A minibinder against tRNA pseudouridine(55) synthase

A phenylalanine near the C-terminus of tRNA pseudouridine(55) synthase from Katanobacteria offers a broad aromatic surface, and a 68-residue minibinder is modelled around it. The structures and binding outcomes described here all come from computation, with no experimental measurement behind them.

Target sequence: MIKPVDNAKHSDSDICPVWQPVGYSTHQISKQIGNLYRQKASHTGTLDPLAEGVIIILLGEERFKKYELAGWKKTYEFEIAFGFGTDSYDAMGMIRQNGSENMGLEKNELGRTVAGFIGEYVQKVPLFSATRYQGKRLFVHARSGMEIPDLPEKKGTIYKIELLDLMDANLKDVVLEIIENLNKIVGDFRQDPIIEEWKNFLKKPGITDTKIQIAKVKVVISRGMYVRSLSQDIAKAAGVPGFVTSLTRTGNGMYTKKDCKTLEELFGKNYGRDLFVSTFTRI

Starting binder: QKRKLTKSKFLKALSIFVDEVSSFIKGAREENKKEKGSGKLTELQLNVIGAMVDNFLDGAKKYEVVPD

Modelled complex:
């Protein structure tokens, strides 16, 4: 079945679901799709660079529908690594040594903890976020070293949440995968010092024999909520430190992966990742 | 509000842009020769070049070029 108009070149409006790969900027994808079609483009919610999944690009006059479309529930699948944390609550951050090798999490108990989050949910936004505070994005404040005594709160609803799995993983393999994903980042998100910190962490004595636990969680949650903050709240409720190692937005309203165009479908086989970065950030 | 950029840095950005466009064209022409027997660029490939140009120009707009 061919969808009418959603990927056709029309001057009036287009709603374009796109699969964002790990390492890309939602803003740059939206911009370059707009450039490709010679139309003004916007999107209905960013993904972090280490995340992947469904983004919705709006072309032309669809920008007024942005607020309606942004109100959709989101479906995520994400992984929390336990045992230590990071300042960003994900792998794109500096390691915080919380040092507990006795993580003994039990799947049924963690499952009950996770399930307890269903319903009304209030979170503090992550320090490394695009949320504004005193006229600037929070990540600007955080990178300048400014203390923010009360992070803003967001209120939403968790409609469904489920622990899908709790597994042991070799810490060395987890760190190697983190470094691999960080190297996929297109553009300058200040990942170089973070990569170096993970490389130095990889040199830790005994890392080849160290195991950590990783939870896989699925959630259906209202708009504007941060999975990184949810992961911290889950970890706190479980009594252990943790951070997000993997995040996929599998649904944005009714749109899923099957509805998405890929970047190769949109730009052809020969596009370079450089298309999605400003030339002026590399000089 | 424009940021300042030296002439040397602007020329470096322009050189990078030219190299990227050239590499895209070379790859596209090689692919087309294999599939179609001709190195002629398709309409899609021309639109991608246009997007690359727009991306460069959008970046350049944010700067005032000044002497070194």
């Amino acid at each position: 079945m061919i969808k009418p108009v959603d990927n056709a070149k029309h001057s009036d409006s287009d709603i374009c679901p796109v699969w964002q790969p790990v390492g890309y900027s939602t803003h740059q994808i939206s911009k370059q799709i707009g450039n490709l079609y010679r139309q003004k483009a916007s999107h209905t919610g960013t993904l972090d660079p280490l995340a992947e999944g469904v983004i919705i690009i709006l072309l032309g006059e669809e920008r007024f529908k942005k607020y309606e479309l942004a109100g959709w529930k989101k479906t995520y699948e994400f992984e929390i690594a336990f045992g230590f944390g990071t300042d960003s609550y994900d792998a794109m951050g500096m390691i915080r040594q919380n040092g507990s090798e006795n993580m003994g999490l039990e799947k049924n108990e963690l499952g009950r903890t996770v399930a307890g989050f269903i319903g009304e949910y209030v979170q503090k936004v992550p320090l490394f976020s695009a949320t504004r505070y005193q006229g600037k994005r929070l990540f600007v404040h955080a990178r300048s070293g400014m203390e923010i005594p009360d992070l803003p709160e967001k209120k939403g609803t968790i409609y469904k949440i489920e622990l899908l799995d709790l597994m042991d993983a070799n810490l060395k393999d987890v760190v190697l995968e983190i470094i691999e994903n960080l190297n996929k980042i297109v553009g300058d998100f200040r990942q170089d010092p973070i990569i170096e910190e993970w490389k130095n962490f990889l040199k830790k004595p005994g890392i080849t024999d160290t195991k950590i636990q990783i939870a896989k969680v699925k959630v259906v949650i209202s708009r504007g909520m941060y999975v990184r903050s949810l992961s911290q709240d889950i970890a706190k409720a479980a009594g252990v430190p943790g951070f997000v190692t993997s995040l996929t937005r599998t649904g944005n309203g009714m749109y899923t992966k099957k509805d998405c165009k890929t970047l190769e479908e949109l730009f052809g086989k020969n596009y370079g990742r450089d298309l999605f970065v400003s030339t002026f950030t590399r000089i | 509000q424009k940021r300042k950029l030296t002439k040397s840095k602007f020329l470096k950005a322009l050189s990078i842009f030219v190299d990227e466009v050239s590499s895209f064209i070379k790859g596209a022409r090689e692919e087309n020769k294999k599939e179609k027997g001709s190195g002629k660029l398709t309409e899609l490939q021309l639109n991608v070049i246009g997007a690359m140009v727009d991306n460069f120009l959008d970046g350049a707009k944010k700067y005032e070029v000044v002497p070194d």

At the start, the binder's Leu5, Phe10, Ala13, Phe56, Ala60 and Tyr63 surround that phenylalanine, target Phe280. The binder's first helix continues toward target Lys269 and Asn270, while its second lies against the target helix bearing Lys31, Gln32 and Asn35. Each variant is made from, and compared with, the best design so far, called the reference.

1. Aspartate goes in place of Asn55, a second-helix residue that rests on target Gln32 and hydrogen-bonds to target Lys31 and the backbone of Val277. Predicted binding is reduced, and the complex cannot be modelled with confidence. Aspartate keeps the shape of asparagine but lacks its hydrogen-bond donor, which the target backbone may need.

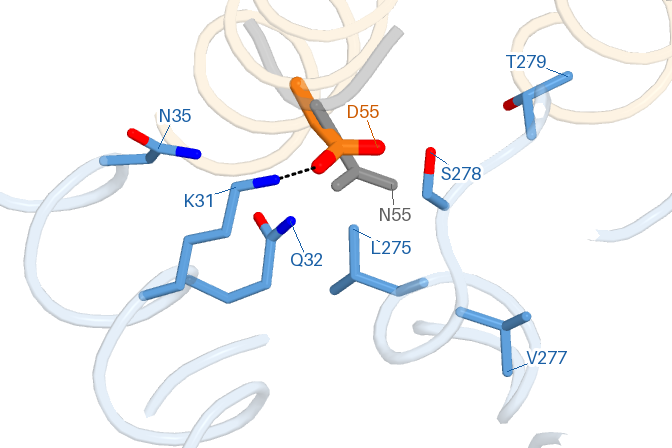
Aspartate in place of Asn55 near target Lys31, Gln32 and Val277, with the old side chain gray, the new one orange and target residues blue. Here and below, any dashes link polar atoms that lie close in one sampled model; the discussion ignores those that don't recur across predictions.

2. Isoleucine stands in place of Phe10, which meets target Phe280 from the first helix. The variant ranks far worse and has no reliable placement. A smaller, branched side chain probably cannot reproduce the contact between aromatic rings.

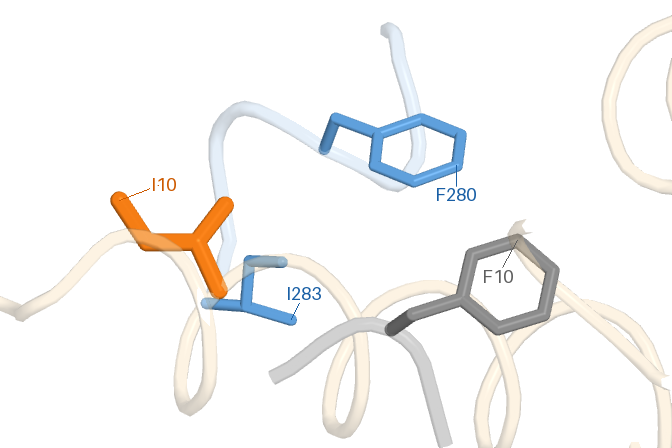
Isoleucine in place of Phe10, overlaid on the reference pose beside target Phe280 and Ile283.

3. Valine goes in place of Leu44, a second-helix residue that grazes target Leu266 and Gly268. Predicted binding is essentially unchanged, and leucine stays. Valine still brushes Leu266, and binder Asn55 gains a hydrogen bond to target Gln32. So light a contact apparently tolerates a shorter side chain.

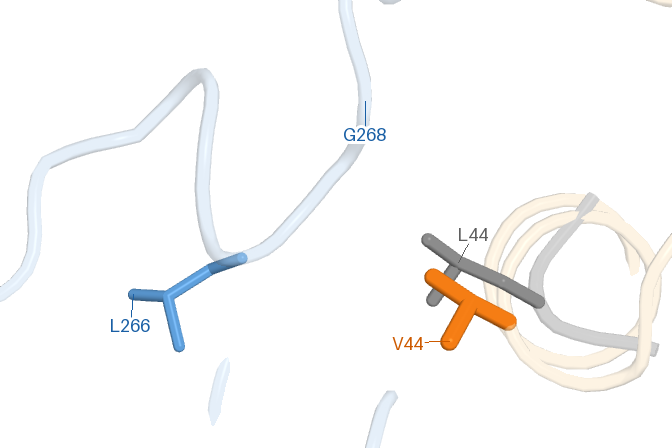
Valine in place of Leu44, with target Leu266 and Gly268.

4. The second helix takes serine in place of Ala51, which sits against target Asn35. Predicted binding is greatly reduced, and the binder's position becomes uncertain. The added hydroxyl may crowd a close fit, or lose its water without finding a new partner.

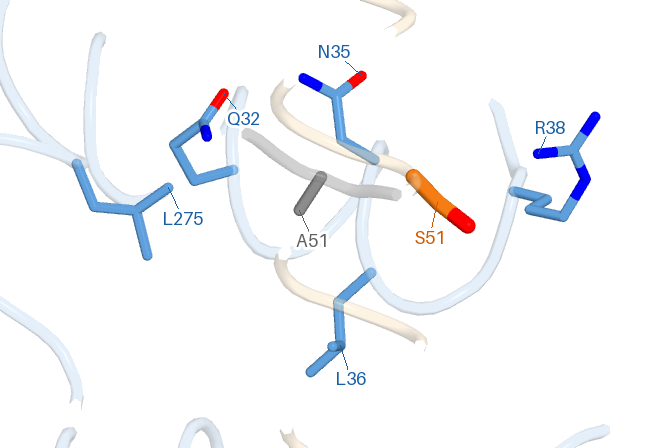
Serine in place of Ala51, overlaid on the reference pose near target Gln32, Asn35 and Leu36.

5. Alanine goes in place of Gly27, which only just reaches target Asn270 from the first helix. The variant ranks better and becomes the reference. Alanine settles against Asn270, although binder Glu31 loses its hydrogen bond to that residue and binder Glu35 its salt bridge to target Lys269. Closer packing and a steadier helix are both plausible reasons for the gain.

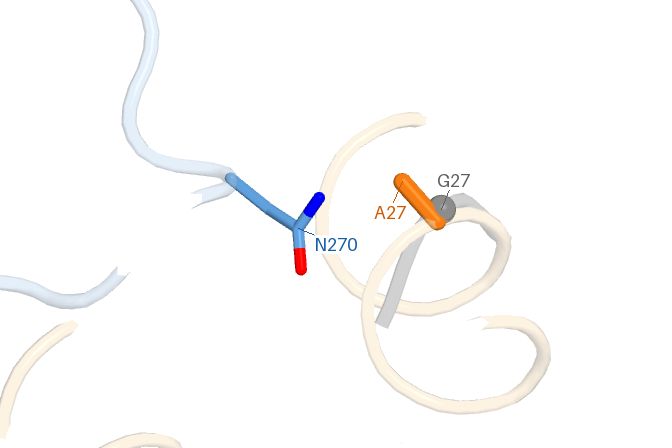
Alanine in place of Gly27, with target Asn270.

6. The first helix takes glutamine in place of Glu20, which forms a salt bridge with target Arg282 but lies near the like charge of Asp274. The ranking hardly moves, and the edit is not kept. Glutamine skims target Asp274, Leu275 and Thr279, while binder Ile16 gains contact with Arg282. The lost attraction and the lost repulsion may cancel.

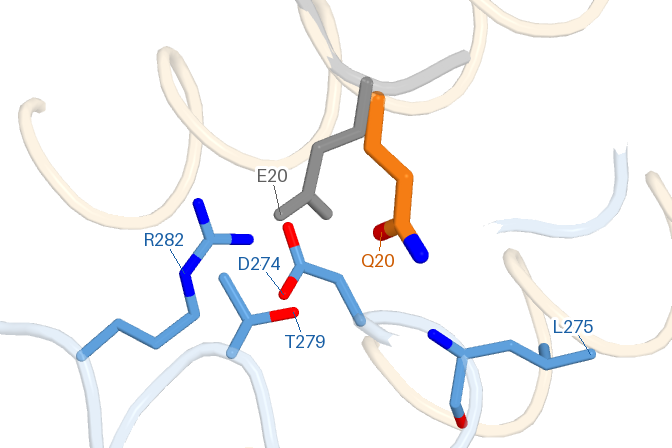
Glutamine in place of Glu20, with target Asp274, Leu275, Thr279 and Arg282.

7. This variant has threonine in place of Phe10 and, on the second helix, asparagine in place of Gln45 and glutamine in place of Val48. Phe10 lies against target Phe280, Gln45 grazes Asn270, and Val48 rests on Phe267. It ranks far worse, with no dependable model of the complex. Polar groups probably suit the target's phenylalanines poorly, though the edits' effects cannot be separated.

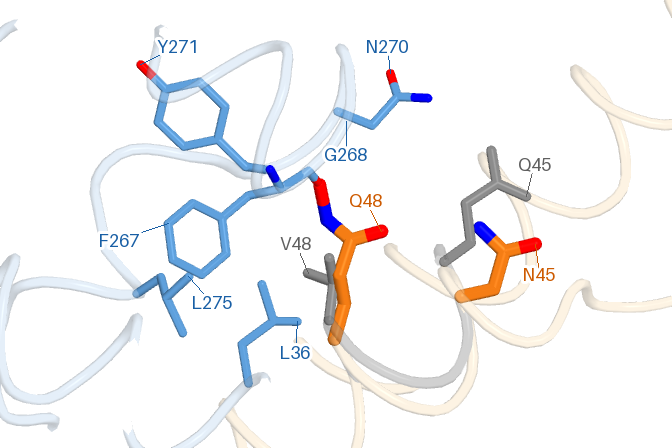
Glutamine in place of Val48 and asparagine in place of Gln45, near target Phe267 and Asn270.

8. Phenylalanine goes in place of Leu5, which contacts target Phe280 and Ile283 from the first strand. Predicted binding is sharply reduced, and no trustworthy arrangement emerges. The ring is hydrophobic too, but may be too bulky or rigid for the cluster around Phe280.

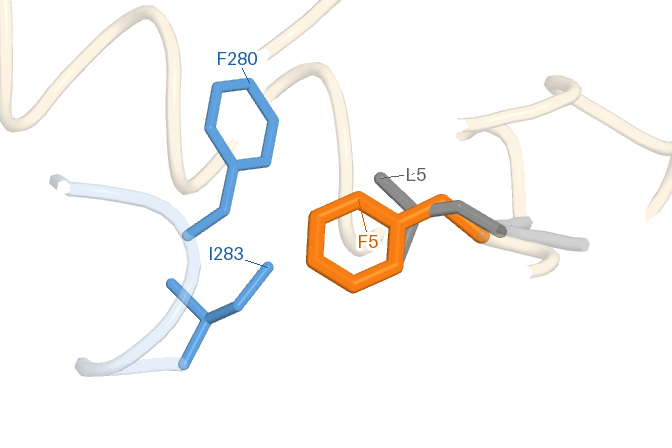
Phenylalanine in place of Leu5, overlaid on the reference pose beside target Phe280 and Ile283.

9. The second helix takes leucine in place of Asp54, which leans on target Asn35. Predicted binding is improved, making this the reference. Leucine keeps the Asn35 contact, binder Glu31 now rests on target Lys269 and regains its hydrogen bond to Asn270, and the Glu35 salt bridge returns. Leucine may help because it favors a helix and is easier to bury than a carboxylate.

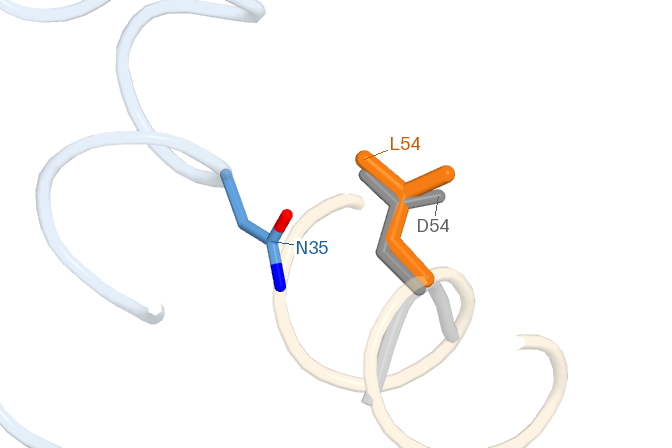
Leucine in place of Asp54, with target Asn35.

10. Glutamate stands in place of Lys40, a loop residue with no persistent target contact. The variant ranks about level, so lysine remains. Glutamate finds no lasting partner either, which probably explains why the charge matters little.

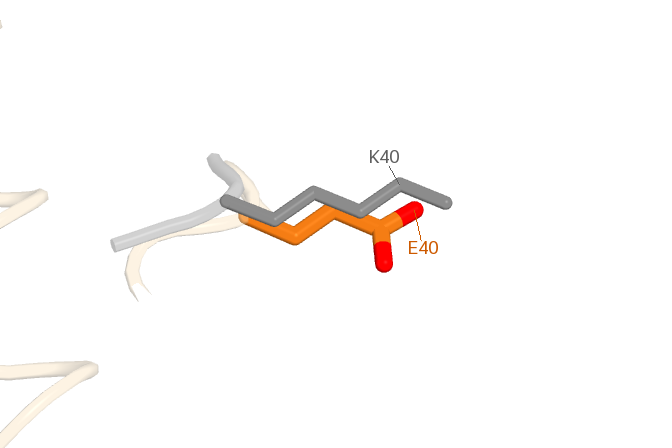
Glutamate in place of Lys40, with no target residue near enough to draw.

11. The first strand takes lysine in place of Arg3, and the first helix takes isoleucine in place of Phe17 and glutamine in place of Glu20. Arg3 has no regular target partner, Phe17 grazes target Thr279, and Glu20 pairs with Arg282 near Asp274. The variant ranks better, and all three edits enter the reference. Lys3 and Ile17 make no consistent contact, while Gln20 skims target Asp274, Leu275 and Arg282. These contacts do not explain the gain, and glutamine alone is neutral in variant 6.

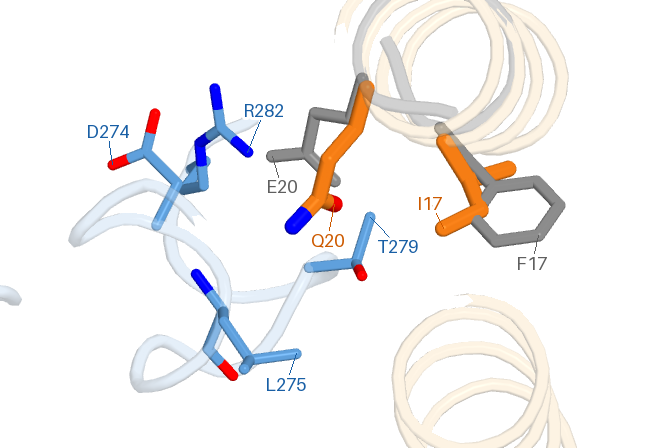
Glutamine in place of Glu20 and isoleucine in place of Phe17, near target Asp274, Thr279 and Arg282.

12. The second helix takes serine in place of Glu43, histidine in place of Leu44 and phenylalanine in place of Asn47. The old residues touch the target lightly: Glu43 at Asn7, Leu44 at Leu36 and Leu266 through Gly268, and Asn47 at Leu36 and Arg38. Predicted binding is reduced. Histidine hydrogen-bonds to the Leu266 backbone, serine has no stable contact, and phenylalanine merely brushes Leu36. The new bond seems not to repay the combined changes, though no single edit can be blamed.

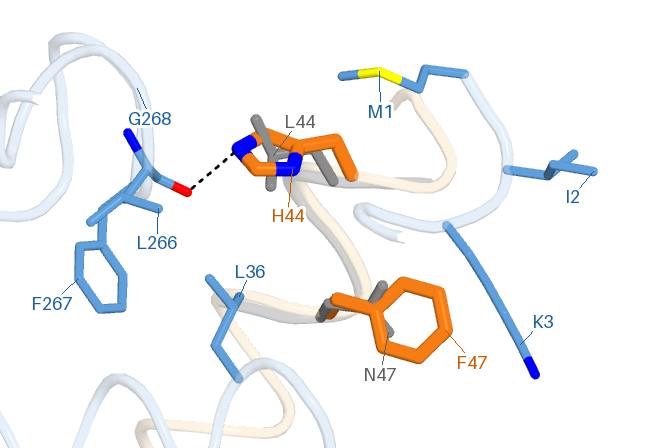
Histidine in place of Leu44 and phenylalanine in place of Asn47, near target Leu36, Leu266 and Phe267.

13. Arginine goes in place of Lys12, which lies along target Ile283 from the first helix. Predicted binding is about the same, and the reference stands. Arginine makes the same contact, suggesting that either long side chain can supply it.

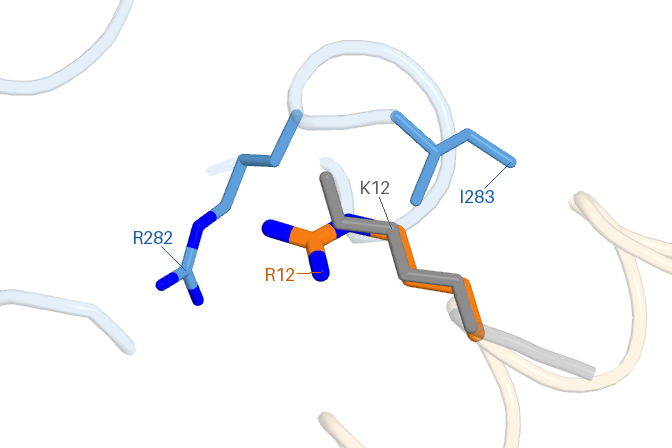
Arginine in place of Lys12, with target Arg282 and Ile283.

14. Proline stands in place of Glu43, which grazes target Asn7. The variant ranks alongside the reference and is not kept. Proline contacts target Val5 and Asp6, binder Leu46 also meets Val5, and binder Asn47 hydrogen-bonds to its backbone. Proline is probably tolerated because it lies near the start of the second helix, but the added contacts bring no evident benefit.

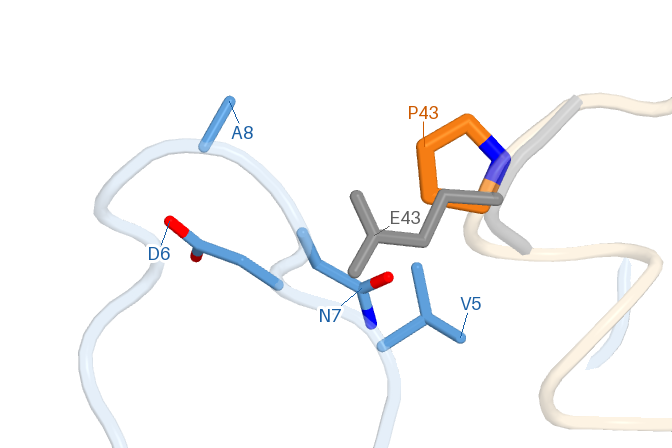
Proline in place of Glu43, with target Val5, Asp6 and Asn7.

15. The first helix takes leucine in place of Glu31, which rests on target Lys269 and hydrogen-bonds to Asn270. Predicted binding is effectively unchanged, so glutamate stays. Leucine keeps only the Lys269 contact, binder Ala27 loses its packing against Asn270, and binder Val48 gains contact with target Leu275. The hydrogen bond appears dispensable.

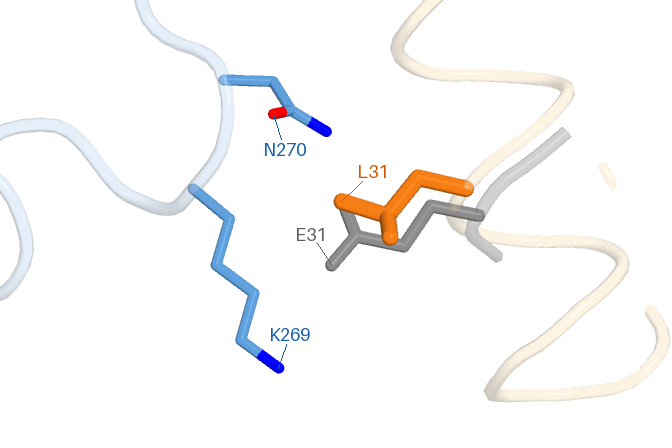
Leucine in place of Glu31, with target Lys269 and Asn270.

16. This variant has serine in place of Ile16, alanine in place of Leu44 and isoleucine in place of Val48. Ile16, on the first helix, lies against target Thr279 and Arg282, Leu44 skims Leu36 and Leu266 through Gly268, and Val48 meets Phe267. It ranks far worse. Serine hydrogen-bonds to Arg282, alanine loses touch with the target, Ile48 still meets Phe267, and binder Leu5 parts from target Ile283. Lost nonpolar packing is a likely cause, although each edit's share is unknown.

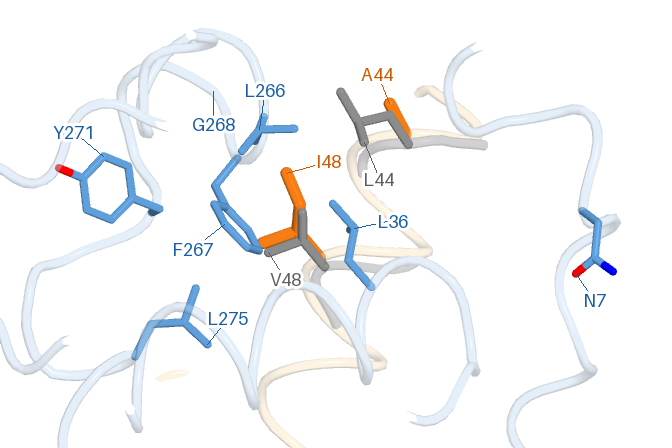
Isoleucine in place of Val48 and alanine in place of Leu44, near target Leu36, Leu266 and Phe267.

17. Serine goes in place of Ala27, which sits against target Asn270. Predicted binding holds level, and alanine is retained. Serine preserves the contact and adds a hydrogen bond to Asn270, suggesting that a small side chain serves here whether polar or not.

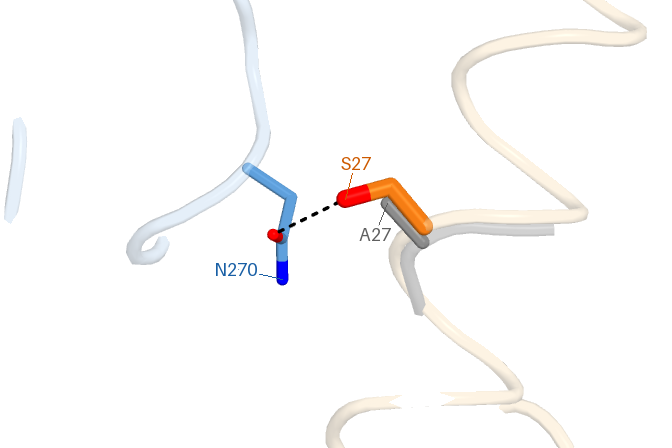
Serine in place of Ala27, with target Asn270.

The best design is variant 11, which ranks far better than the start and has a confidently predicted interface. It carries lysine in place of Arg3, isoleucine in place of Phe17, glutamine in place of Glu20, alanine in place of Gly27 and leucine in place of Asp54.

Final binder: QKKKLTKSKFLKALSIIVDQVSSFIKAAREENKKEKGSGKLTELQLNVIGAMVLNFLDGAKKYEVVPD

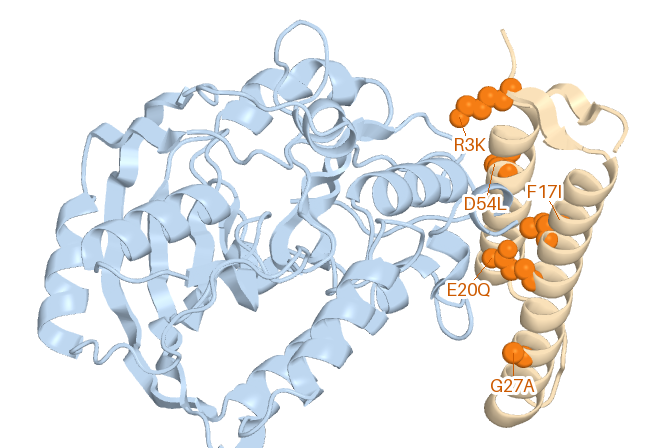
The final complex, with the target pale blue, the binder pale orange and side chains that differ from the start as orange spheres.

The predictions favor a closely fitted hydrophobic cluster around target Phe280, formed by binder Leu5, Phe10, Ala13, Phe56, Ala60 and Tyr63. Shape appears to matter there, with leucine preferred to phenylalanine at position 5 and phenylalanine to isoleucine at position 10. Binder Ile16 and Val48 extend the nonpolar contact, and polar replacements look risky, although they are tested only alongside other edits.

Facing target Lys31, Gln32 and Asn35, the predictions favor a small nonpolar alanine at binder position 51, leucine at 54 and the amide of asparagine at 55. They disfavor serine at 51 and aspartate at either 54 or 55. Opposite target Asn270, position 27 does better with alanine than glycine, and serine serves about as well. Binder positions 12, 31, 40, 43 and 44 tolerate the single edits tried, and extra hydrogen bonds at the margins do not by themselves improve predicted binding.